Antibody replacements against a DksA/TraR zinc finger protein

An arginine on a target loop sits at the centre of this site, met by both chains of the starting antibody. The target is a zinc finger DksA/TraR C4-type domain-containing protein, and the binder is an Fv with heavy (VH) and light (VL) variable domains. All structures and binding changes here are computed, not measured in the lab.

Target sequence: MVNHRTIEDRNTTLSVEDFAALRENLHEQRLFRQEQLLHLSAAATTRADALLDQRAAAQTEVRVKLAASARMVLADVEAALARMDQGRYGTCHLCRGPIARERLMIVPQARYCARCQQVREAGR

Starting design: VH: QVQLQQWGAGLLKPSETLSLTCAVYGGSVRSNVRSWIRQPPGKGLEWIGEINRQGRTLYNPSLKSRVTMSVDTSKNQFSLKVSSVTAADTAVYFCARGRSDDPAMDVWGKGTTVTVSS VL: QSVLTQPPSASGTPGQRVSISCSGSSSNTDDIFVWWYQQLPGTAPKLLIFLNKKRPSGVPDRFSGSKSGTSASLAISGLRSEDEADYYCAAIDDINDLLVFGTGTKVTVL

Structure prediction before any mutation:
Amino acid sequence: MVNHRTIEDRNTTLSVEDFAALRENLHEQRLFRQEQLLHLSAAATTRADALLDQRAAAQTEVRVKLAASARMVLADVEAALARMDQGRYGTCHLCRGPIARERLMIVPQARYCARCQQVREAGR
Amino acid sequence: QVQLQQWGAGLLKPSETLSLTCAVYGGSVRSNVRSWIRQPPGKGLEWIGEINRQGRTLYNPSLKSRVTMSVDTSKNQFSLKVSSVTAADTAVYFCARGRSDDPAMDVWGKGTTVTVSS
Amino acid sequence: QSVLTQPPSASGTPGQRVSISCSGSSSNTDDIFVWWYQQLPGTAPKLLIFLNKKRPSGVPDRFSGSKSGTSASLAISGLRSEDEADYYCAAIDDINDLLVFGTGTKVTVL
Repeated sequence: MVNHRTIEDRNTTLSVEDFAALRENLHEQRLFRQEQLLHLSAAATTRADALLDQRAAAQTEVRVKLAASARMVLADVEAALARMDQGRYGTCHLCRGPIARERLMIVPQARYCARCQQVREAGR
Repeated sequence: QVQLQQWGAGLLKPSETLSLTCAVYGGSVRSNVRSWIRQPPGKGLEWIGEINRQGRTLYNPSLKSRVTMSVDTSKNQFSLKVSSVTAADTAVYFCARGRSDDPAMDVWGKGTTVTVSS
Repeated sequence: QSVLTQPPSASGTPGQRVSISCSGSSSNTDDIFVWWYQQLPGTAPKLLIFLNKKRPSGVPDRFSGSKSGTSASLAISGLRSEDEADYYCAAIDDINDLLVFGTGTKVTVL
């Protein structure tokens, strides 16, 4: 096996350096989202007088929405790290082809290539 | 219209290697995803594995140690090998081709009945 | 490994509507796409529905797919004798990238 590059998609090959950088980015994202969720949880344990305030109730609703969003991102980041550990990282979940290196450098947790991401969003 | 023809030995003894071939007509073997699926007598479908357009293989973990899939672009064919067969490998084996934008198998071979003697 | 559970059988008379459920374990339910295959007796499966609800060219519009959370459904309206077949759902296990077929449903036309 002399040539490892496919002639059809040169931009999908991740170097060892690319892999290390992506893993480090995912670990940093994981830590950030874990801290964010801890901070949002700590705010939720406010005193009872804060819960009786109409302003506190509105901020609680925003906090709940932010925590839900952070939880979804954290789940995707953890799934991406698992894919790396299992040797499956960088494959589109729908078309089963490679996810472009450029897309992974921006969205390391991506499960779909750009085209299939649009199909997924249109099909919702 | 793309069509798939498949063939291979239908009767095997235990420990032999199953070898099946699927030829693609009216299109390229380099379609998006090429798959093998099996169906034991009276039972449901079991996905064996796939080769994507770039040649990356993905196999059902229950079979992974015994399965090899390959593509021969000069003959417009793709193949399945399952080593060390037992009676549990008795099934109808289908080749299939995925759509260009998802793994939906929109073209299927007719099936090859493989019997492993007990 | 994930299991896609379907009822083992369903039946109806000509002209009726039959629905088949497909239920999986819920590891990432909002992103899962479901495919449906029809297998007539003694034949290879045929793609019936892709991406939850889309029909390939040549599949009649009396076949429809839907998905809500972890559950998907195939409906056959205006049931005909030629619809007597086995029906399989399929999905991708998003943890292991495995394609998984449902347990299968035999539809009988009375």

Numbering is sequential along each chain. Binder residues carry VH or VL, and all others are the target's. Initially, Arg96 forms a salt bridge with VH Glu50, while nearby Leu94 rests against VL Phe33, VL Trp35 and VL Leu51. Each trial alters the parent, meaning the best design so far.

1. VH Pro103, in CDR-H3, lies against Leu94 and Arg96. Which direction does predicted affinity move with VH Pro103Asn? Sharply upward, and the replacement is kept. The asparagine retains only the Arg96 contact, but others appear, including VL Phe33 against Tyr112. A short, neutral residue without proline's rigid ring may let the interface settle better.

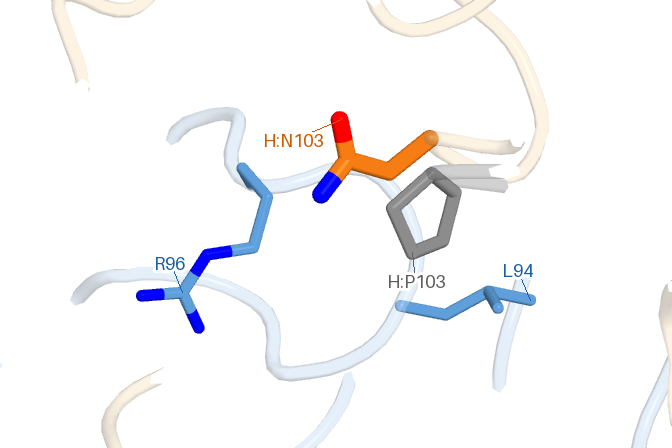
VH Pro103Asn beside Leu94 and Arg96, with the old side chain gray, the new one orange and target residues blue. Each close-up shows one of several predicted models, with close polar atoms joined by dashes; the text follows the consensus of the predictions, so the two can differ.

2. VL Asp93, in CDR-L3, has no lasting target contact. Does VL Asp93Glu render the binder less effective in the model? No, about equally effective, so the parent stays. The glutamate grazes His93, the pose shifts, and CDR-H3 contacts with Leu94 and Arg96 lapse. The extra reach apparently offers little.

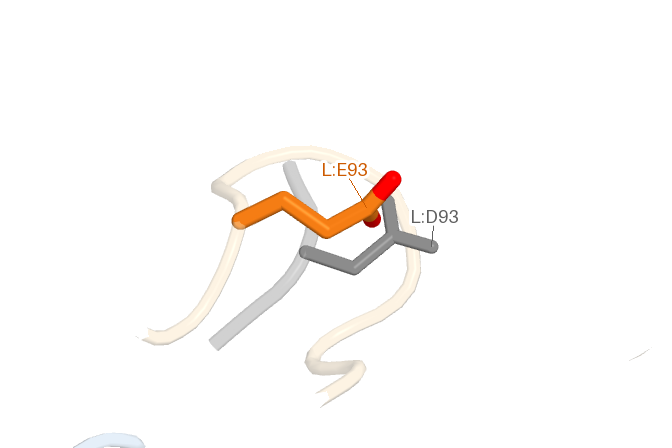
VL Asp93Glu, with no target residue near enough to draw.

3. VH Gly55, in CDR-H2, also lacks a regular partner. Where does VH Gly55Leu land relative to the parent in predicted binding? On par, and it is not kept. Leucine finds no partner either, which probably explains why its bulk is tolerated.

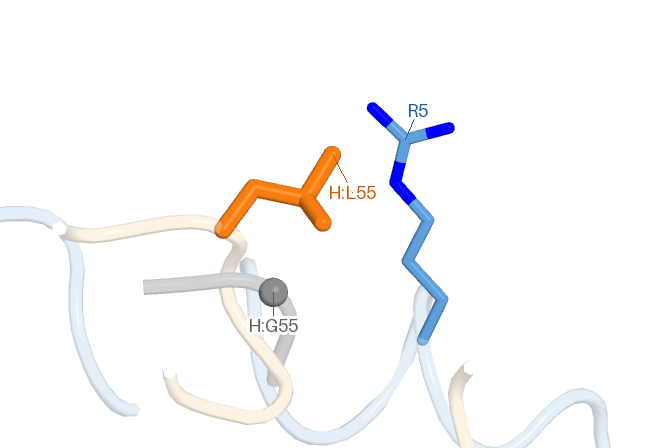
VH Gly55Leu with the target's Arg5.

4. VH Asn103 touches Arg96. In CDR-L1, VL Asp31 forms a salt bridge with Arg120, and VL Phe33 meets Leu94, Tyr112 and Arg120. Judge VH Asn103Leu/VL Asp31Trp/VL Phe33Tyr: does predicted binding drop? Yes, steeply. No reliable arrangement of the complex emerges. Lost charge pairing and added bulk are plausible causes, but this trial cannot separate the replacements.

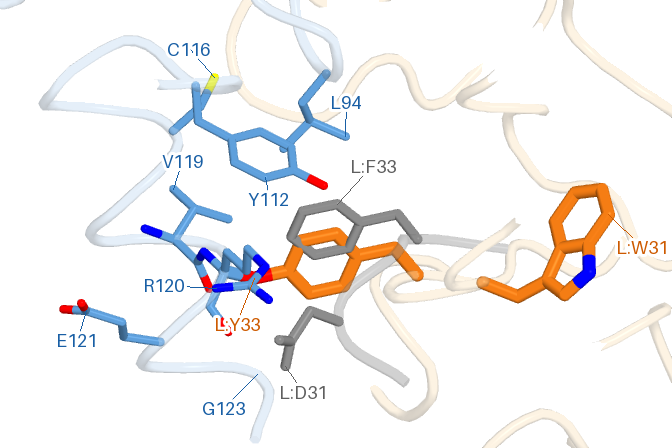
VL Asp31Trp/VL Phe33Tyr among target residues including Leu94, Tyr112, Val119 and Arg120.

5. VH Val33, in CDR-H1, rests against Arg96. Which way does modelled affinity move with VH Val33Lys? Far downward. Lysine hydrogen-bonds to the Cys95 backbone but brings its positive charge close to Arg96. The pose shifts and CDR-H2 loses contacts with Gly87, Arg96 and Pro98, likely through that repulsion.

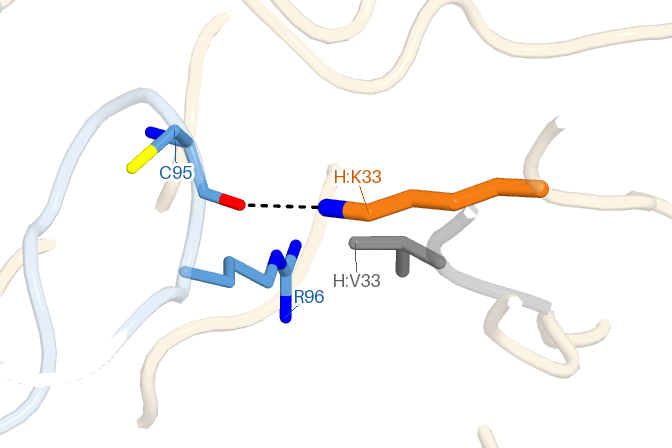
VH Val33Lys beside Cys95 and Arg96.

6. VH Asn103 sits against Arg96. Is VH Asn103Gln expected to make the binder less effective? Yes, less effective. Glutamine trades that contact for a hydrogen bond to the Leu94 backbone, and packing on Pro98 and Val119 is lost elsewhere. Both side chains are amides, so the extra length seems the likely problem.

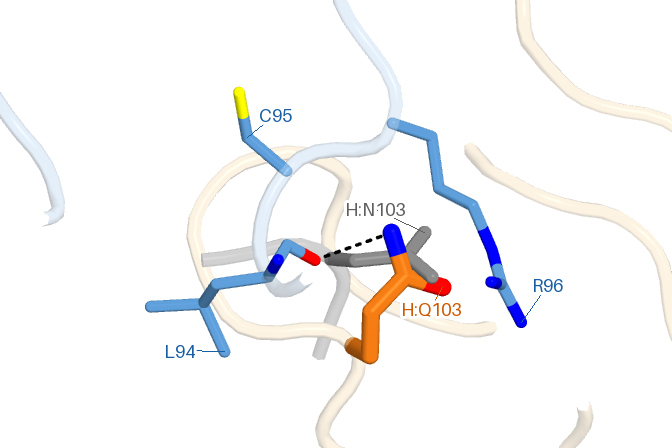
VH Asn103Gln with Leu94, Cys95 and Arg96.

7. VL Asp97, in CDR-L3, touches His93 and forms salt bridges with Arg83, Arg88 and Arg111. Where does the prediction place VL Asp97Glu relative to the parent? About level, so the parent stands. Glutamate still pairs with Arg83 and Arg88, loses Arg111 and hydrogen-bonds to His93. These changes may roughly cancel.

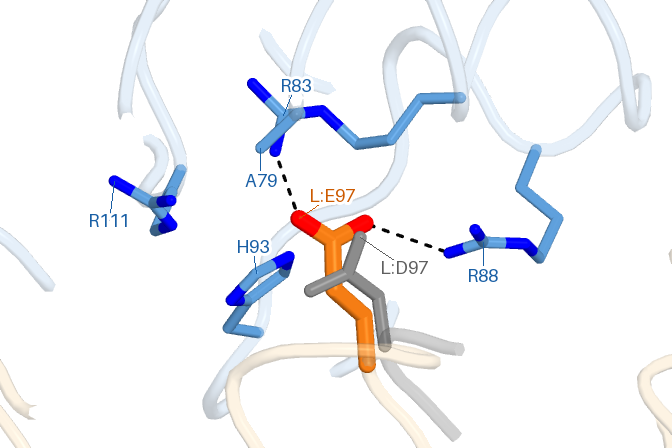
VL Asp97Glu with Ala79, Arg83, Arg88, His93 and Arg111.

8. VH Asp102 (CDR-H3) touches Leu94, VL Leu51 (CDR-L2) meets Leu94 and Val119, and VL Ile92 (CDR-L3) lies against His93. Consider VH Asp102Tyr/VL Leu51Trp/VL Ile92Trp: does computed binding drop? Yes, by a wide margin. The complex cannot be modelled with confidence. The large rings may crowd the surface around Leu94, though no single replacement can be blamed.

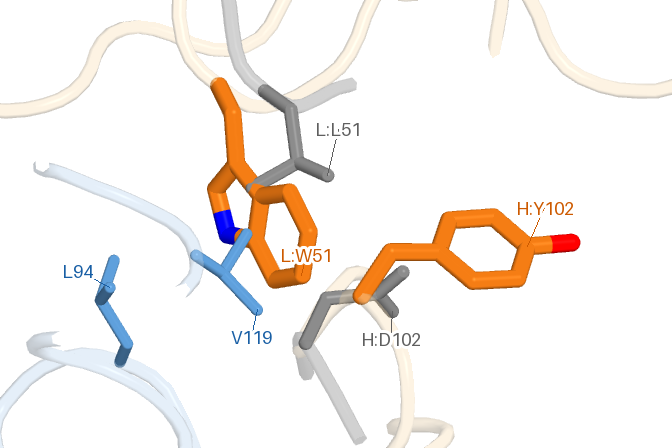
VH Asp102Tyr/VL Leu51Trp beside Leu94 and Val119.

9. VH Asp102 leans on Leu94 in the parent. Which direction does predicted affinity take with VH Asp102Ala? Steeply downward. Alanine scarcely reaches Leu94, the pose shifts, and VL loses packing against Tyr112 and Val119. Aspartate may help position its loop. Its Leu94 contact alone is a poor explanation, since trial 2 loses that without cost.

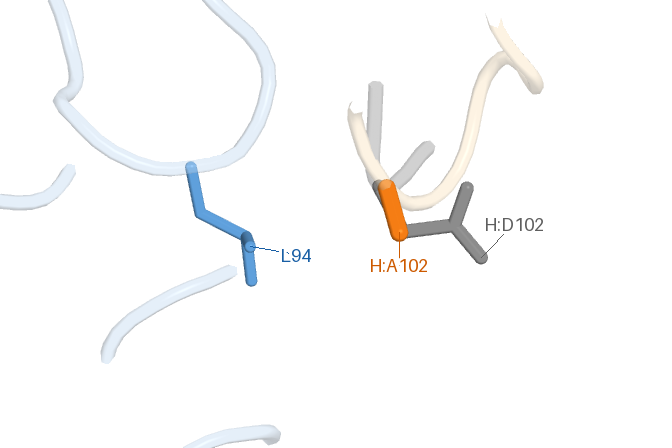
VH Asp102Ala next to Leu94.

10. VH Arg56, in CDR-H2, touches Arg88 and hydrogen-bonds to Thr91 and the backbones of Gly87 and Tyr89. Does VH Arg56Lys leave the modelled binder less effective? No, about as effective, and the parent is retained. Lysine keeps the bonds to Tyr89 and Thr91, suggesting that either long, positive hydrogen-bond donor serves.

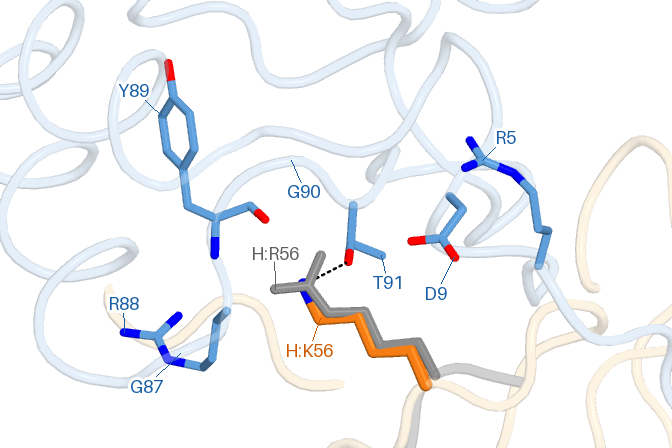
VH Arg56Lys with target residues including Gly87, Arg88, Tyr89 and Thr91.

11. VH Gly55 has no partner, VL Ile92 touches His93, and VL Asp97 pairs with Arg83, Arg88 and Arg111. Where does VH Gly55Tyr/VL Ile92Tyr/VL Asp97Pro land against the parent in predicted binding? Above it, becoming the new parent. VH Tyr55 brushes His4, and VL Tyr92 hydrogen-bonds to Arg96. VL Pro97 lies against Thr91 and His93, its backbone bonding to Arg96. In the shifted pose, neighbouring CDR-L3 residues gain contacts with Ala79, Arg83 and Arg111. These may outweigh the lost salt bridges, but no one replacement can claim the gain.

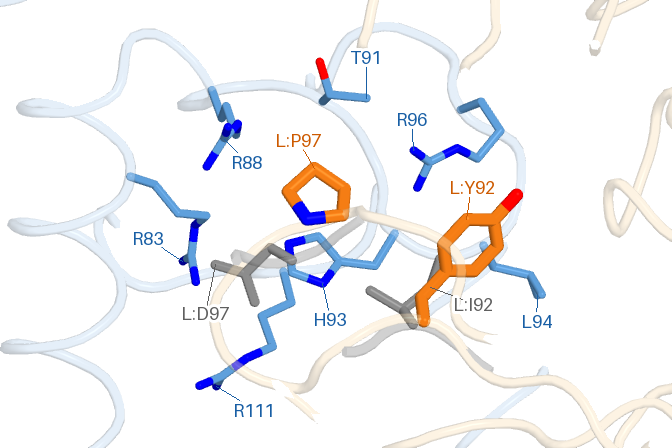
VL Ile92Tyr/VL Asp97Pro with target residues including Arg83, Arg88, Thr91, His93 and Arg96.

12. VH Gln54, in CDR-H2, rests on Pro98. Which way does computed affinity go with VH Gln54Leu? Downward. Leucine still meets Pro98, but the pose shifts and CDR-L1 loses its contacts with Tyr112. A polar side chain may suit this spot better, though the local contacts do not show why.

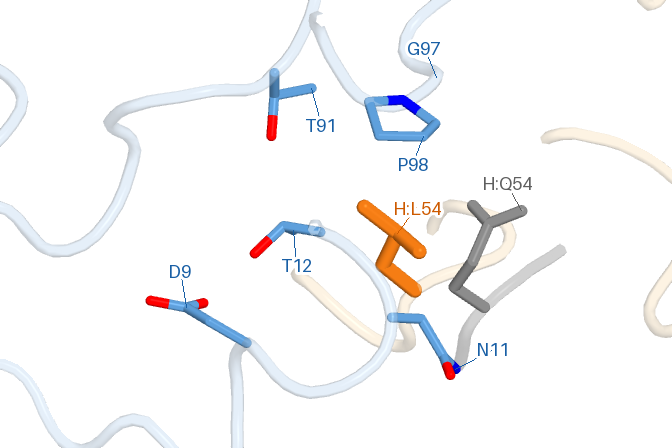
VH Gln54Leu with target residues including Thr91, Gly97 and Pro98.

13. VH Asn103 is the CDR-H3 residue beside Arg96. Is VH Asn103Glu predicted to render the binder less effective? Yes, far less effective. There is no dependable pose to inspect. An acid near arginine sounds attractive, but glutamate has glutamine's extra length and adds charge beside VH Asp101 and VH Asp102, which may distort the loop.

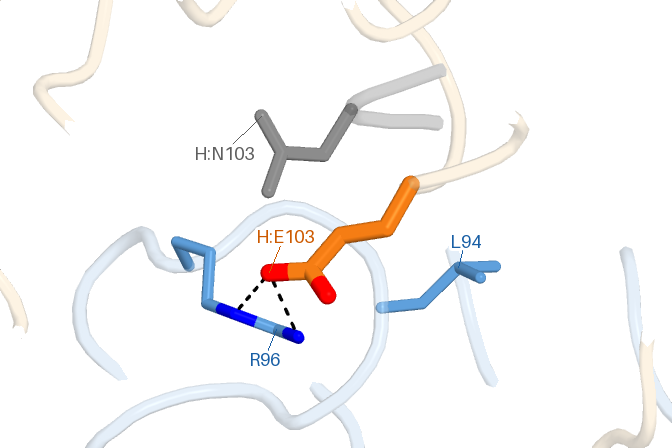
VH Asn103Glu with Leu94 and Arg96.

14. VL Phe33 now nestles among Leu94, Tyr112, Val119 and Arg120. Judge VL Phe33Tyr on its own: does modelled binding drop? Yes, sharply. Tyrosine keeps Leu94 and Arg120 but loses Tyr112 and Val119, and VL Leu51 also parts from Val119. The added hydroxyl probably fits poorly in this snug, largely nonpolar patch.

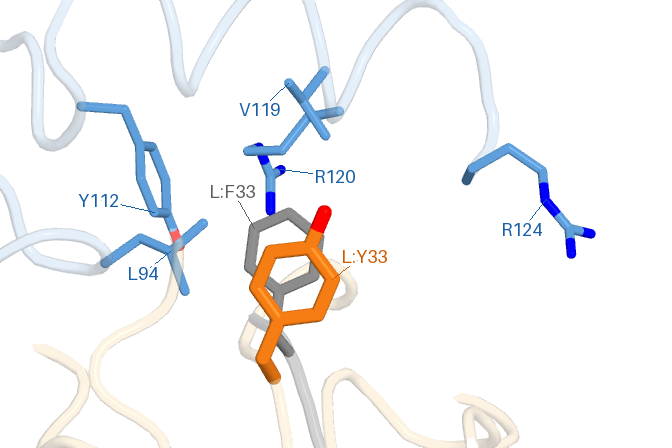
VL Phe33Tyr with Leu94, Tyr112, Val119, Arg120 and Arg124.

15. VH Glu50, in CDR-H2, holds its salt bridge with Arg96. Where does the model put VH Glu50Tyr relative to the parent? Far below it. No trustworthy placement of the binder results. The likely cause is that Arg96 loses its charge partner and faces a bulky ring instead.

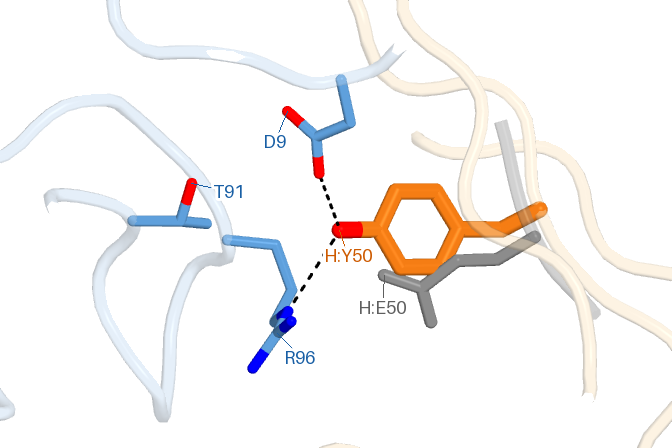
VH Glu50Tyr with Asp9, Thr91 and Arg96.

16. VL Tyr92 lies against Arg96 and hydrogen-bonds to it. Consider VL Tyr92Ile, which restores the starting residue: does predicted binding drop? No, it climbs, and the replacement is kept. Isoleucine returns to His93, where a compact nonpolar fit seems worth more than the hydrogen bond. The gain in trial 11 therefore appears to come from one or both of its other replacements.

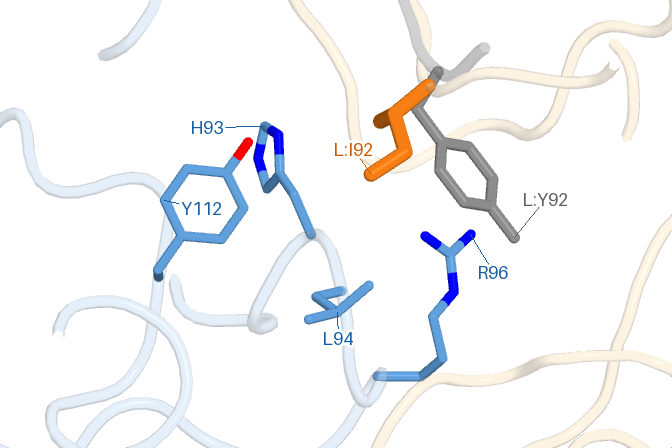
VL Tyr92Ile with His93, Leu94, Arg96 and Tyr112.

The best design overall comes from trial 16. It carries VH Gly55Tyr/VH Pro103Asn/VL Asp97Pro, has a confidently modelled interface, and is predicted to bind far better than the start.

Final design: VH: QVQLQQWGAGLLKPSETLSLTCAVYGGSVRSNVRSWIRQPPGKGLEWIGEINRQYRTLYNPSLKSRVTMSVDTSKNQFSLKVSSVTAADTAVYFCARGRSDDNAMDVWGKGTTVTVSS VL: QSVLTQPPSASGTPGQRVSISCSGSSSNTDDIFVWWYQQLPGTAPKLLIFLNKKRPSGVPDRFSGSKSGTSASLAISGLRSEDEADYYCAAIDDINPLLVFGTGTKVTVL

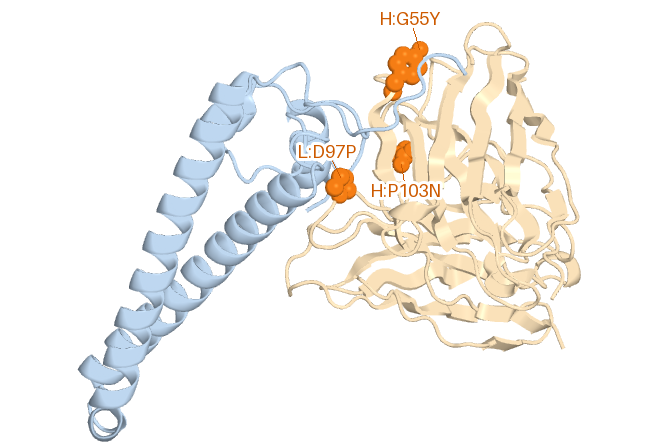
The whole final complex, with the target pale blue, the binder pale orange and side chains that differ from the start as orange spheres.

The predictions favor a binder built around Arg96 and Leu94. Arg96 is best met by an acid at VH 50, a small nonpolar residue at VH 33 and a short, neutral asparagine at VH 103. The patch of Leu94, Tyr112 and Val119 favors phenylalanine at VL 33, with VL Trp35 and VL Leu51 alongside. His93 suits isoleucine at VL 92, and proline at VL 97 does well there too, though it is tested only together with VH Tyr55. Aspartate is preferred at VH 102 and glutamine at VH 54, while VH 55 accepts bulk and VH 56 and VL 93 tolerate similar residues of the same charge.

The predictions argue against positive charge beside Arg96, longer side chains at VH 103, trimming VH 102 to alanine, a hydroxyl on VL Phe33, a ring in place of VH Glu50, and several large aromatics added at once around Leu94.